The target is the HTH-type transcriptional regulator SinR, from Eubacteriales.

Target sequence: MPTYTGDMIRKYRTEKGLTQKKLGELCGIADSNIRKYESGNQNPKIETLQKIADALDIPVNRLLAGKIISRDELKEKLSEYGLTHLVPDTEEERTVLENCKKLNETGKKEAAKRVEELTHLEKYTK

Starting minibinder sequence: SSISELLDYVFEIILPQLKDLVEELGINLSETAIRALAKVVLAEKMEQYFDEDDDDIEAYRKMKEEEAEGKKILDRVAKEIKKLQKKLKNQ

The predicted pose of the binder on its target:
């Protein structure tokens, strides 16, 4: 499975014109392990990443960090802490929240009152 | 240490990504809660890069301590929200 770290190792290695074998020689790492790191089949430990970064003449942070968290991962994290209800379930709920962000404090108080008034009507709540 | 600086760097990437997602999804979380979540995410993503015998064990230990504190903050937020929801239903 491709990883950001593996993709960046391959990117910087090829930019320097290095084979996986030559990079491994510079790092003291077998070329089979370089192949595994680049394909994402094995994640290098931080000490190994430092050796690779040094051999590539780049700061190690270029081999870390890209898009770290997805929308689905955030929702799963919120679920783990019992915070799923903070995520709007419908387009209408999202639109209400977006419009509320446009309001000052007085407007937010008025909107809250109007929404509460809707909850008193049986046809809107059941 | 250079490892501690790297962890700080990754945190500064995670935090804005979380803030953007929170805003995109319309989630109402405080800055404190978002930062707590970022510490939890940092530890989860960086765990794979550490061994127990790592030379920079202090940076790893600090990261785990901050993760634990972040989890406590998130648990407290969840409890506070549940209390407010219960009060609103009883009115």
């Amino acid at each position: 499975m491709p990883t950001y770290t593996g993709d960046m190792i391959r990117k910087y290695r090829t930019e320097k014109g290095l084979t996986q074998k030559k990079l491994g020689e510079l790092c003291g790492i077998a070329d089979s392990n370089i192949r595994k790191y680049e394909s994402g089949n094995q994640n290098p430990k931080i000490e190994t990443l430092q050796k690779i970064a040094d051999a590539l003449d780049i700061p190690v942070n270029r081999l870390l960090a890209g898009k770290i968290i997805s929308r689905d991962e955030l929702k799963e994290k919120l679920s783990e802490y019992g915070l799923t209800h903070l995520v709007p379930d419908t387009e209408e709920e999202r639109t209400v929240l977006e419009n509320c962000k446009k309001l000052n404090e007085t407007g937010k108080k008025e909107a809250a009152k109007r929404v509460e008034e809707l909850t008193h009507l049986e046809k809107y709540t059941k | 240490s250079s490892i501690s600086e790297l962890l700080d760097y990754v945190f500064e990437i995670i935090l804005p990504q979380l803030k953007d997602l929170v805003e995109e999804l319309g989630i109402n979380l405080s800055e404190t809660a978002i930062r707590a979540l970022a510490k939890v995410v940092l530890a989860e993503k960086m765990e794979q890069y550490f061994d127990e015998d790592d030379d920079d064990i202090e940076a790893y230990r600090k990261m785990k301590e901050e993760e634990a504190e972040g989890k406590k903050i998130l648990d407290r937020v969840a409890k506070e929200i549940k209390k407010l929801q219960k009060k609103l239903k009883n009115q």

All structures and binding outcomes here are computer predictions, not measurements.

Q: Is the binder's D54->S design predicted to bind better, worse or the same as the reference, meaning the best design so far (initially the starting one)?

A: About the same, so the reference stays. Loop residue D54 lies near the target's E47, another negative charge. Serine removes that pairing, and binder F50 and D55 gain contacts with target I46 and E47 respectively, without evident benefit.

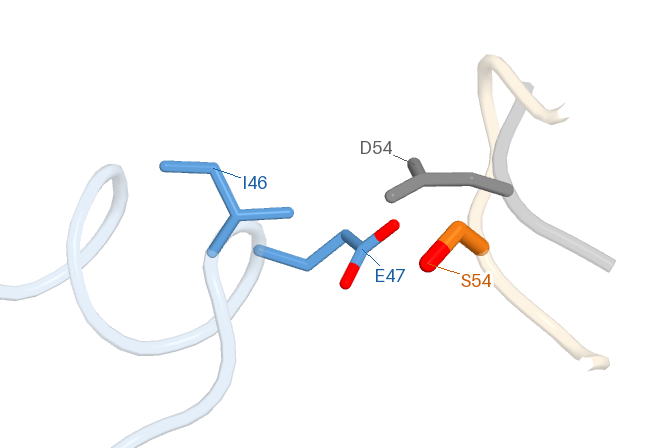
D54->S beside target I46 and E47, with the old side chain gray, the new one orange and target residues blue. Throughout, dashed lines are the polar contacts of just the one model drawn; the text follows the consensus of the predictions, so the two can differ.

Q: Is predicted binding gained or reduced with E66->D, in binder helix 3?

A: Neither, and the mutation is dropped. The side chain shortens but keeps its charge, and neither version touches the target consistently.

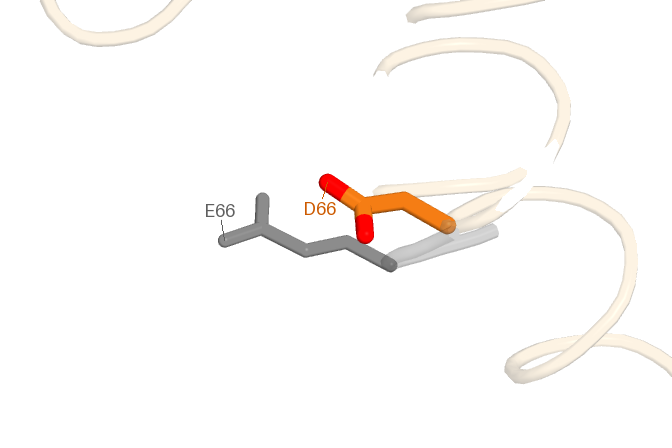
E66->D, with no target residue near enough to draw.

Q: Does Y9->K, in binder helix 1, leave the modelled affinity intact?

A: Yes, roughly, and the reference keeps Y9. Tyrosine rests against target N61, whereas lysine only grazes it. The ring contact seems dispensable, at least when a long, positive side chain replaces it.

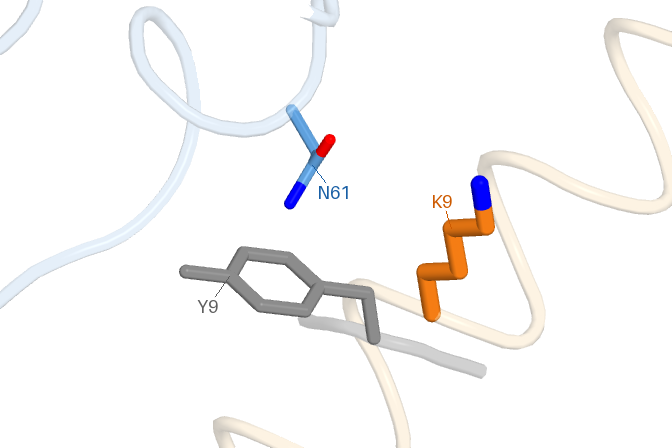
Y9->K beside target N61.

Q: Is the design with K45->V, in binder helix 2, expected to keep, gain or lose binding?

A: Likely to keep it; the reference stands. Lysine lies against target I68, hydrogen-bonds to its backbone and forms a salt bridge with target E73. Valine retains only the I68 packing, while binder V10 gains contact with target L64. Nonpolar contact may offset the lost polar bonds, or those bonds may contribute little.

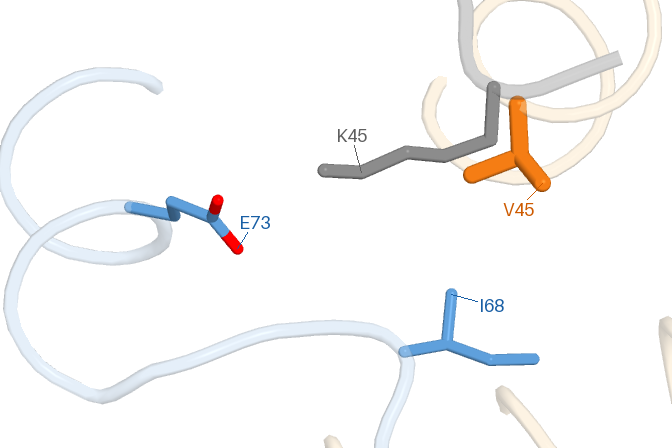
K45->V beside target I68 and E73.

Q: With L25->K in binder helix 1, is computed binding better, worse or the same?

A: Worse, so leucine stays. It nestles against target R71 and K75, and with lysine the binder has no reliable predicted placement. A positive charge between two others is plausibly unfavorable, though there are no dependable new contacts to confirm this.

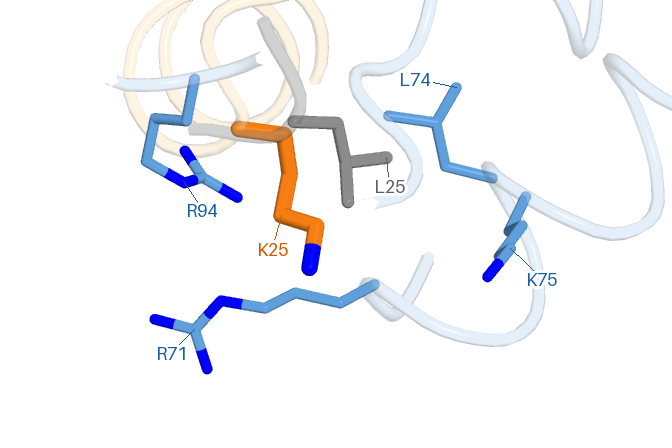
L25->K with target R71, L74, K75 and R94.

Q: Does Y49->M, in binder helix 2, raise or reduce predicted binding?

A: Neither, and it is not carried forward. Tyrosine fits against target I46, L49 and L64 and hydrogen-bonds to target T5. Methionine keeps just the packing and a backbone-to-backbone hydrogen bond with I46, and binder Q48 loses its bond to target N43. The contacts do not explain why these losses cost so little.

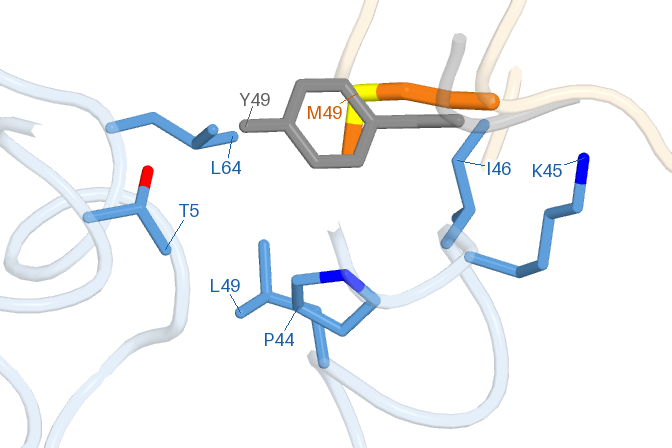
Y49->M with target residues including T5, I46, L49 and L64.

Q: Does expected affinity hold with E66->Q, in binder helix 3?

A: Yes, it is about level, and the reference is unchanged. Neutral glutamine, like glutamate, makes no lasting contact with the target. Elsewhere, binder I3 loses touch with target I46 at no apparent cost.

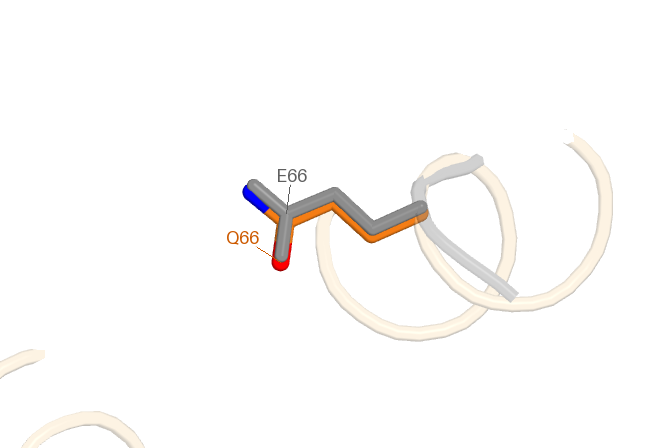
E66->Q, with no target residue within drawing range.

Q: Should we expect D54->N, in the binder's loop, to keep, gain or lose binding?

A: Likely to keep it, so D54 remains. Asparagine removes the negative charge near target E47 and forms no stable contact of its own. Together with the serine design, this suggests that the repulsion matters little.

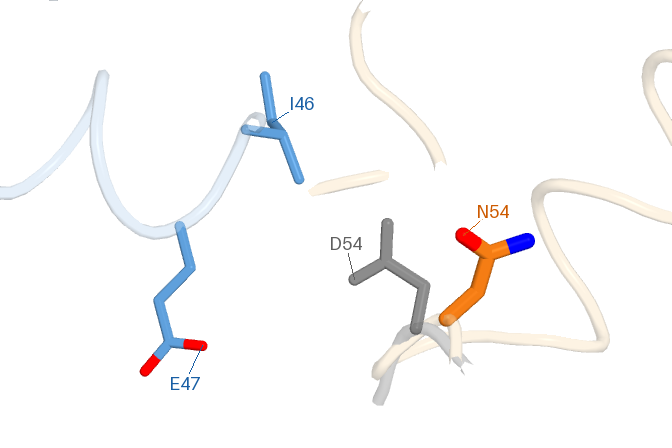
D54->N near target I46 and E47.

Q: How does the design with the binder loop mutation N28->W compare with the reference in predicted binding?

A: About the same, and it is set aside. Despite its bulk, tryptophan only brushes target L86, as asparagine does. Binder L25 gains contact with target L74, while binder I13, L29 and A78 lose theirs with target I68, L86 and L83 respectively.

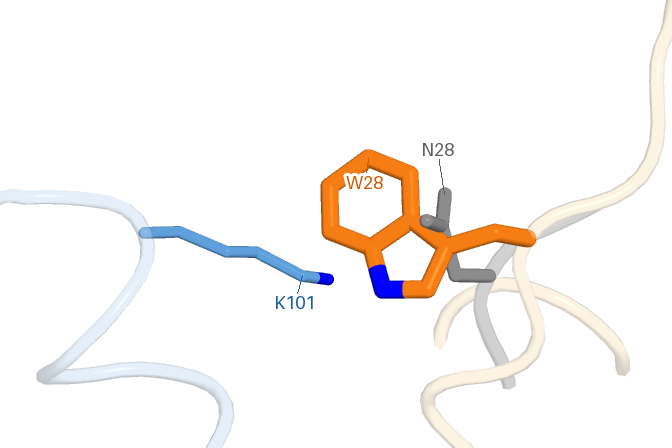
N28->W with target K101.

Q: Is modelled binding gained or reduced with K45->Y, in binder helix 2?

A: Gained, by a large margin, and this design becomes the reference. Tyrosine gives up lysine's salt bridge to target E73, hydrogen-bonds to the target backbone at A65 instead of I68, and lies against both A65 and I68. Binder V10 and F50 gain contacts with target L64 and I46 respectively, binder I13 loses target I68, and binder D54 and D55 no longer sit near target E47.

Similar changes at V10, F50 and the aspartates appear in earlier designs without benefit. The likeliest explanation is therefore tyrosine itself, whose ring can cover nonpolar surface while its hydroxyl can bond to backbone.

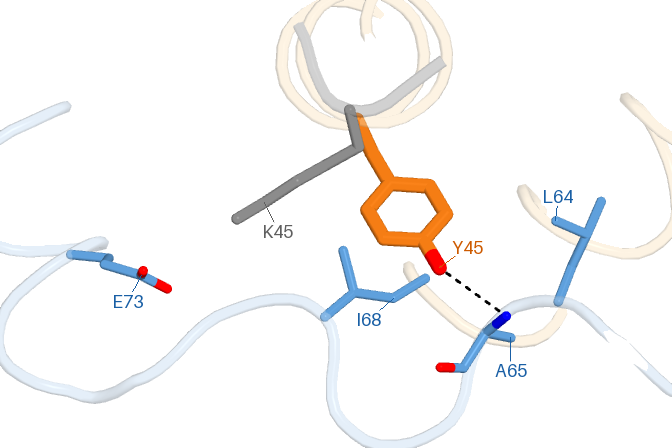
K45->Y with target L64, A65, I68 and E73.

Q: Does E23->G, in binder helix 1, leave the new reference's predicted affinity intact?

A: Yes, and with no clear gain, E23 stays. Glutamate touches target K101 and makes a backbone hydrogen bond to it; glycine does neither. Other contacts come and go, including a new one between binder Q85 and target H85, so the losses may be minor or compensated.

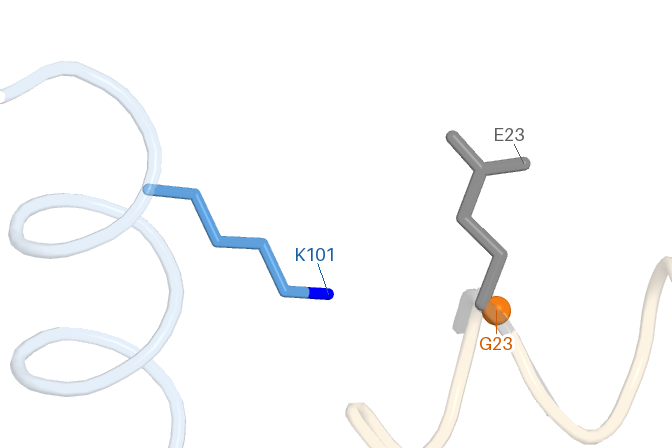
E23->G beside target K101.

Q: Is Y45->R, in binder helix 2, expected to keep, gain or lose binding?

A: Likely to lose a great deal, so Y45 is retained. Arginine restores lysine's contacts with target I68 and E73 but abandons target A65. Binder V10 also parts from target L64, and binder D51 loses its salt bridge to the target's K45. This site appears to reward an aromatic fit against A65 far more than charge pairing with E73.

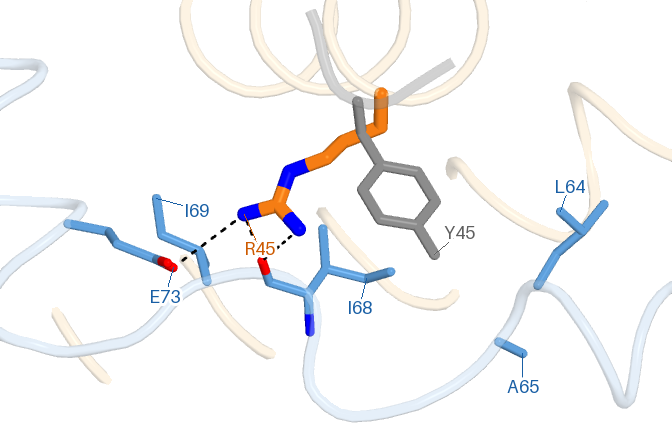
Y45->R with target L64, A65, I68, I69 and E73.

Q: Is the design with Y49->F, in binder helix 2, predicted to bind better, worse or the same as the reference?

A: Better, and it becomes the reference, carrying both Y45 and F49. Removing the hydroxyl sacrifices the hydrogen bond to target T5. Phenylalanine preserves the backbone bond with target I46 and the packing against target I46, L49 and L64, and adds contact with target N43.

This largely nonpolar patch may not repay the cost of taking a hydroxyl out of water. Methionine also lacks the hydroxyl yet brings no gain in the starting design, so the ring probably matters too.

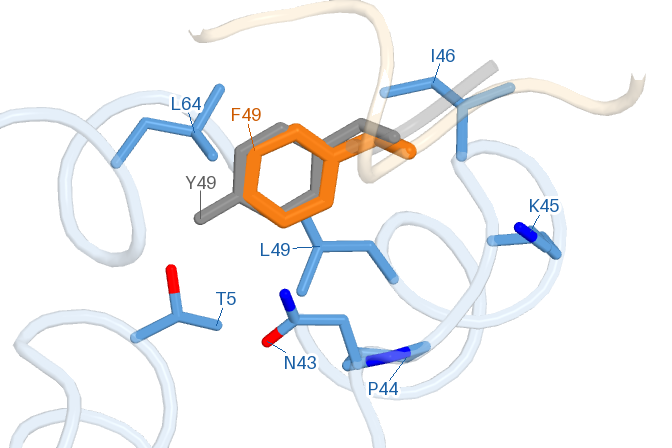
Y49->F with target residues including T5, N43, I46, L49 and L64.

Q: Does computed binding rise or fall with Y9->E, in binder helix 1?

A: It falls, and Y9 stays. Glutamate scarcely reaches target N61, where the ring rests, although binder L6 and V41 gain contacts with target I46 and I69 respectively. Lysine gives up the same packing harmlessly in the starting design, so the negative charge or shorter nonpolar stem may be responsible.

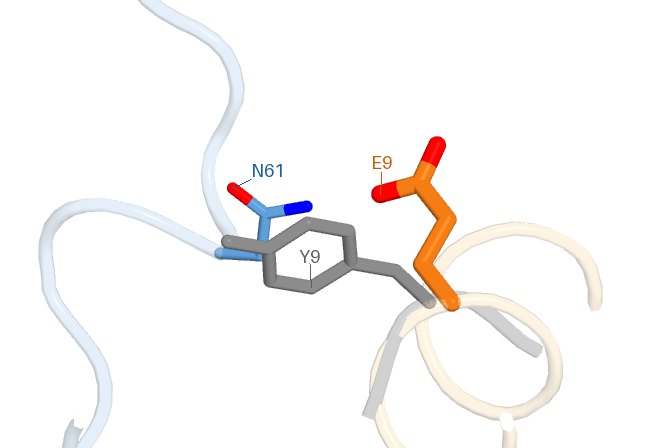
Y9->E beside target N61, with the old binder overlaid on the new pose.

Q: Does L37->Q, in binder helix 2, preserve the predicted affinity?

A: No, it drops sharply, and the mutation is discarded. Leucine leans on target K77, presumably along its hydrocarbon stem, while polar glutamine hardly meets it. The binder shifts, its I27 and I81 losing target L86 and its A78 losing target L83. L37 may thus help seat a wider hydrophobic surface.

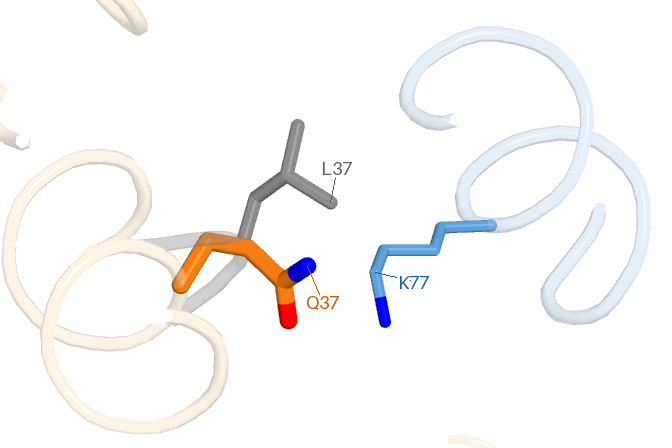
L37->Q beside target K77, with the old binder overlaid on the new pose.

Q: Would E24->D, in binder helix 1, be expected to keep, gain or lose binding?

A: Likely to lose binding, so E24 remains. Glutamate forms a salt bridge with target R71. The shorter aspartate pairs instead with target K101, adding a backbone hydrogen bond there, and binder L25 gains contact with target L74. With the charge unchanged, reaching R71 seems to be what counts.

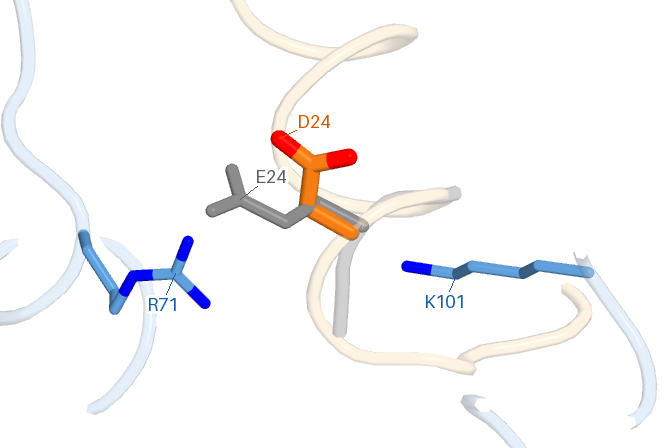
E24->D with target R71 and K101.

Q: With D75->K in binder helix 3, is modelled binding better, worse or the same?

A: About the same, and the reference stands. Lysine's longer chain lies against target Y81, which aspartate merely skims, but the added contact and reversed charge bring no clear advantage.

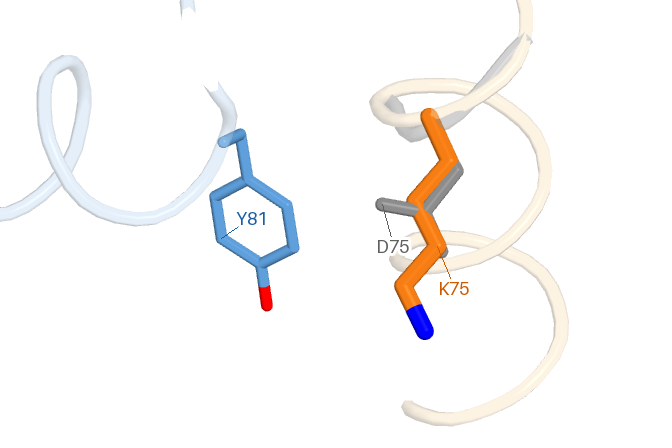
D75->K beside target Y81.

The best design overall carries K45->Y and Y49->F and is predicted to bind far better than the start, with a confidently modelled interface.

Final sequence: SSISELLDYVFEIILPQLKDLVEELGINLSETAIRALAKVVLAEYMEQFFDEDDDDIEAYRKMKEEEAEGKKILDRVAKEIKKLQKKLKNQ

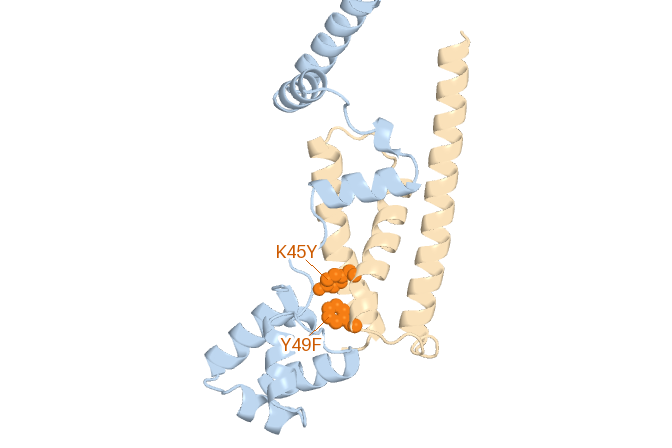
The final complex, with the target pale blue, the binder pale orange and the mutated side chains Y45 and F49 as orange spheres.

The predictions favor aromatic residues on binder helix 2: tyrosine at 45, against target A65 and I68, and phenylalanine at 49, against target I46, L49 and L64. They also favor leucines at binder 25 and 37, beside the target's basic side chains, and a glutamate at 24 long enough to reach target R71. Around these, though not tested by mutation, binder L6, V10, I14, L18 and L21 line the target's nonpolar surface, binder Q17 bonds to its backbone, and binder I27 and I81 cover target L86.

On the binder, the predictions disfavor lysine at 25, glutamine at 37, aspartate at 24, glutamate at 9 and a positive residue in place of Y45. The mutations tried at 23, 28, 54, 66 and 75 make little predicted difference.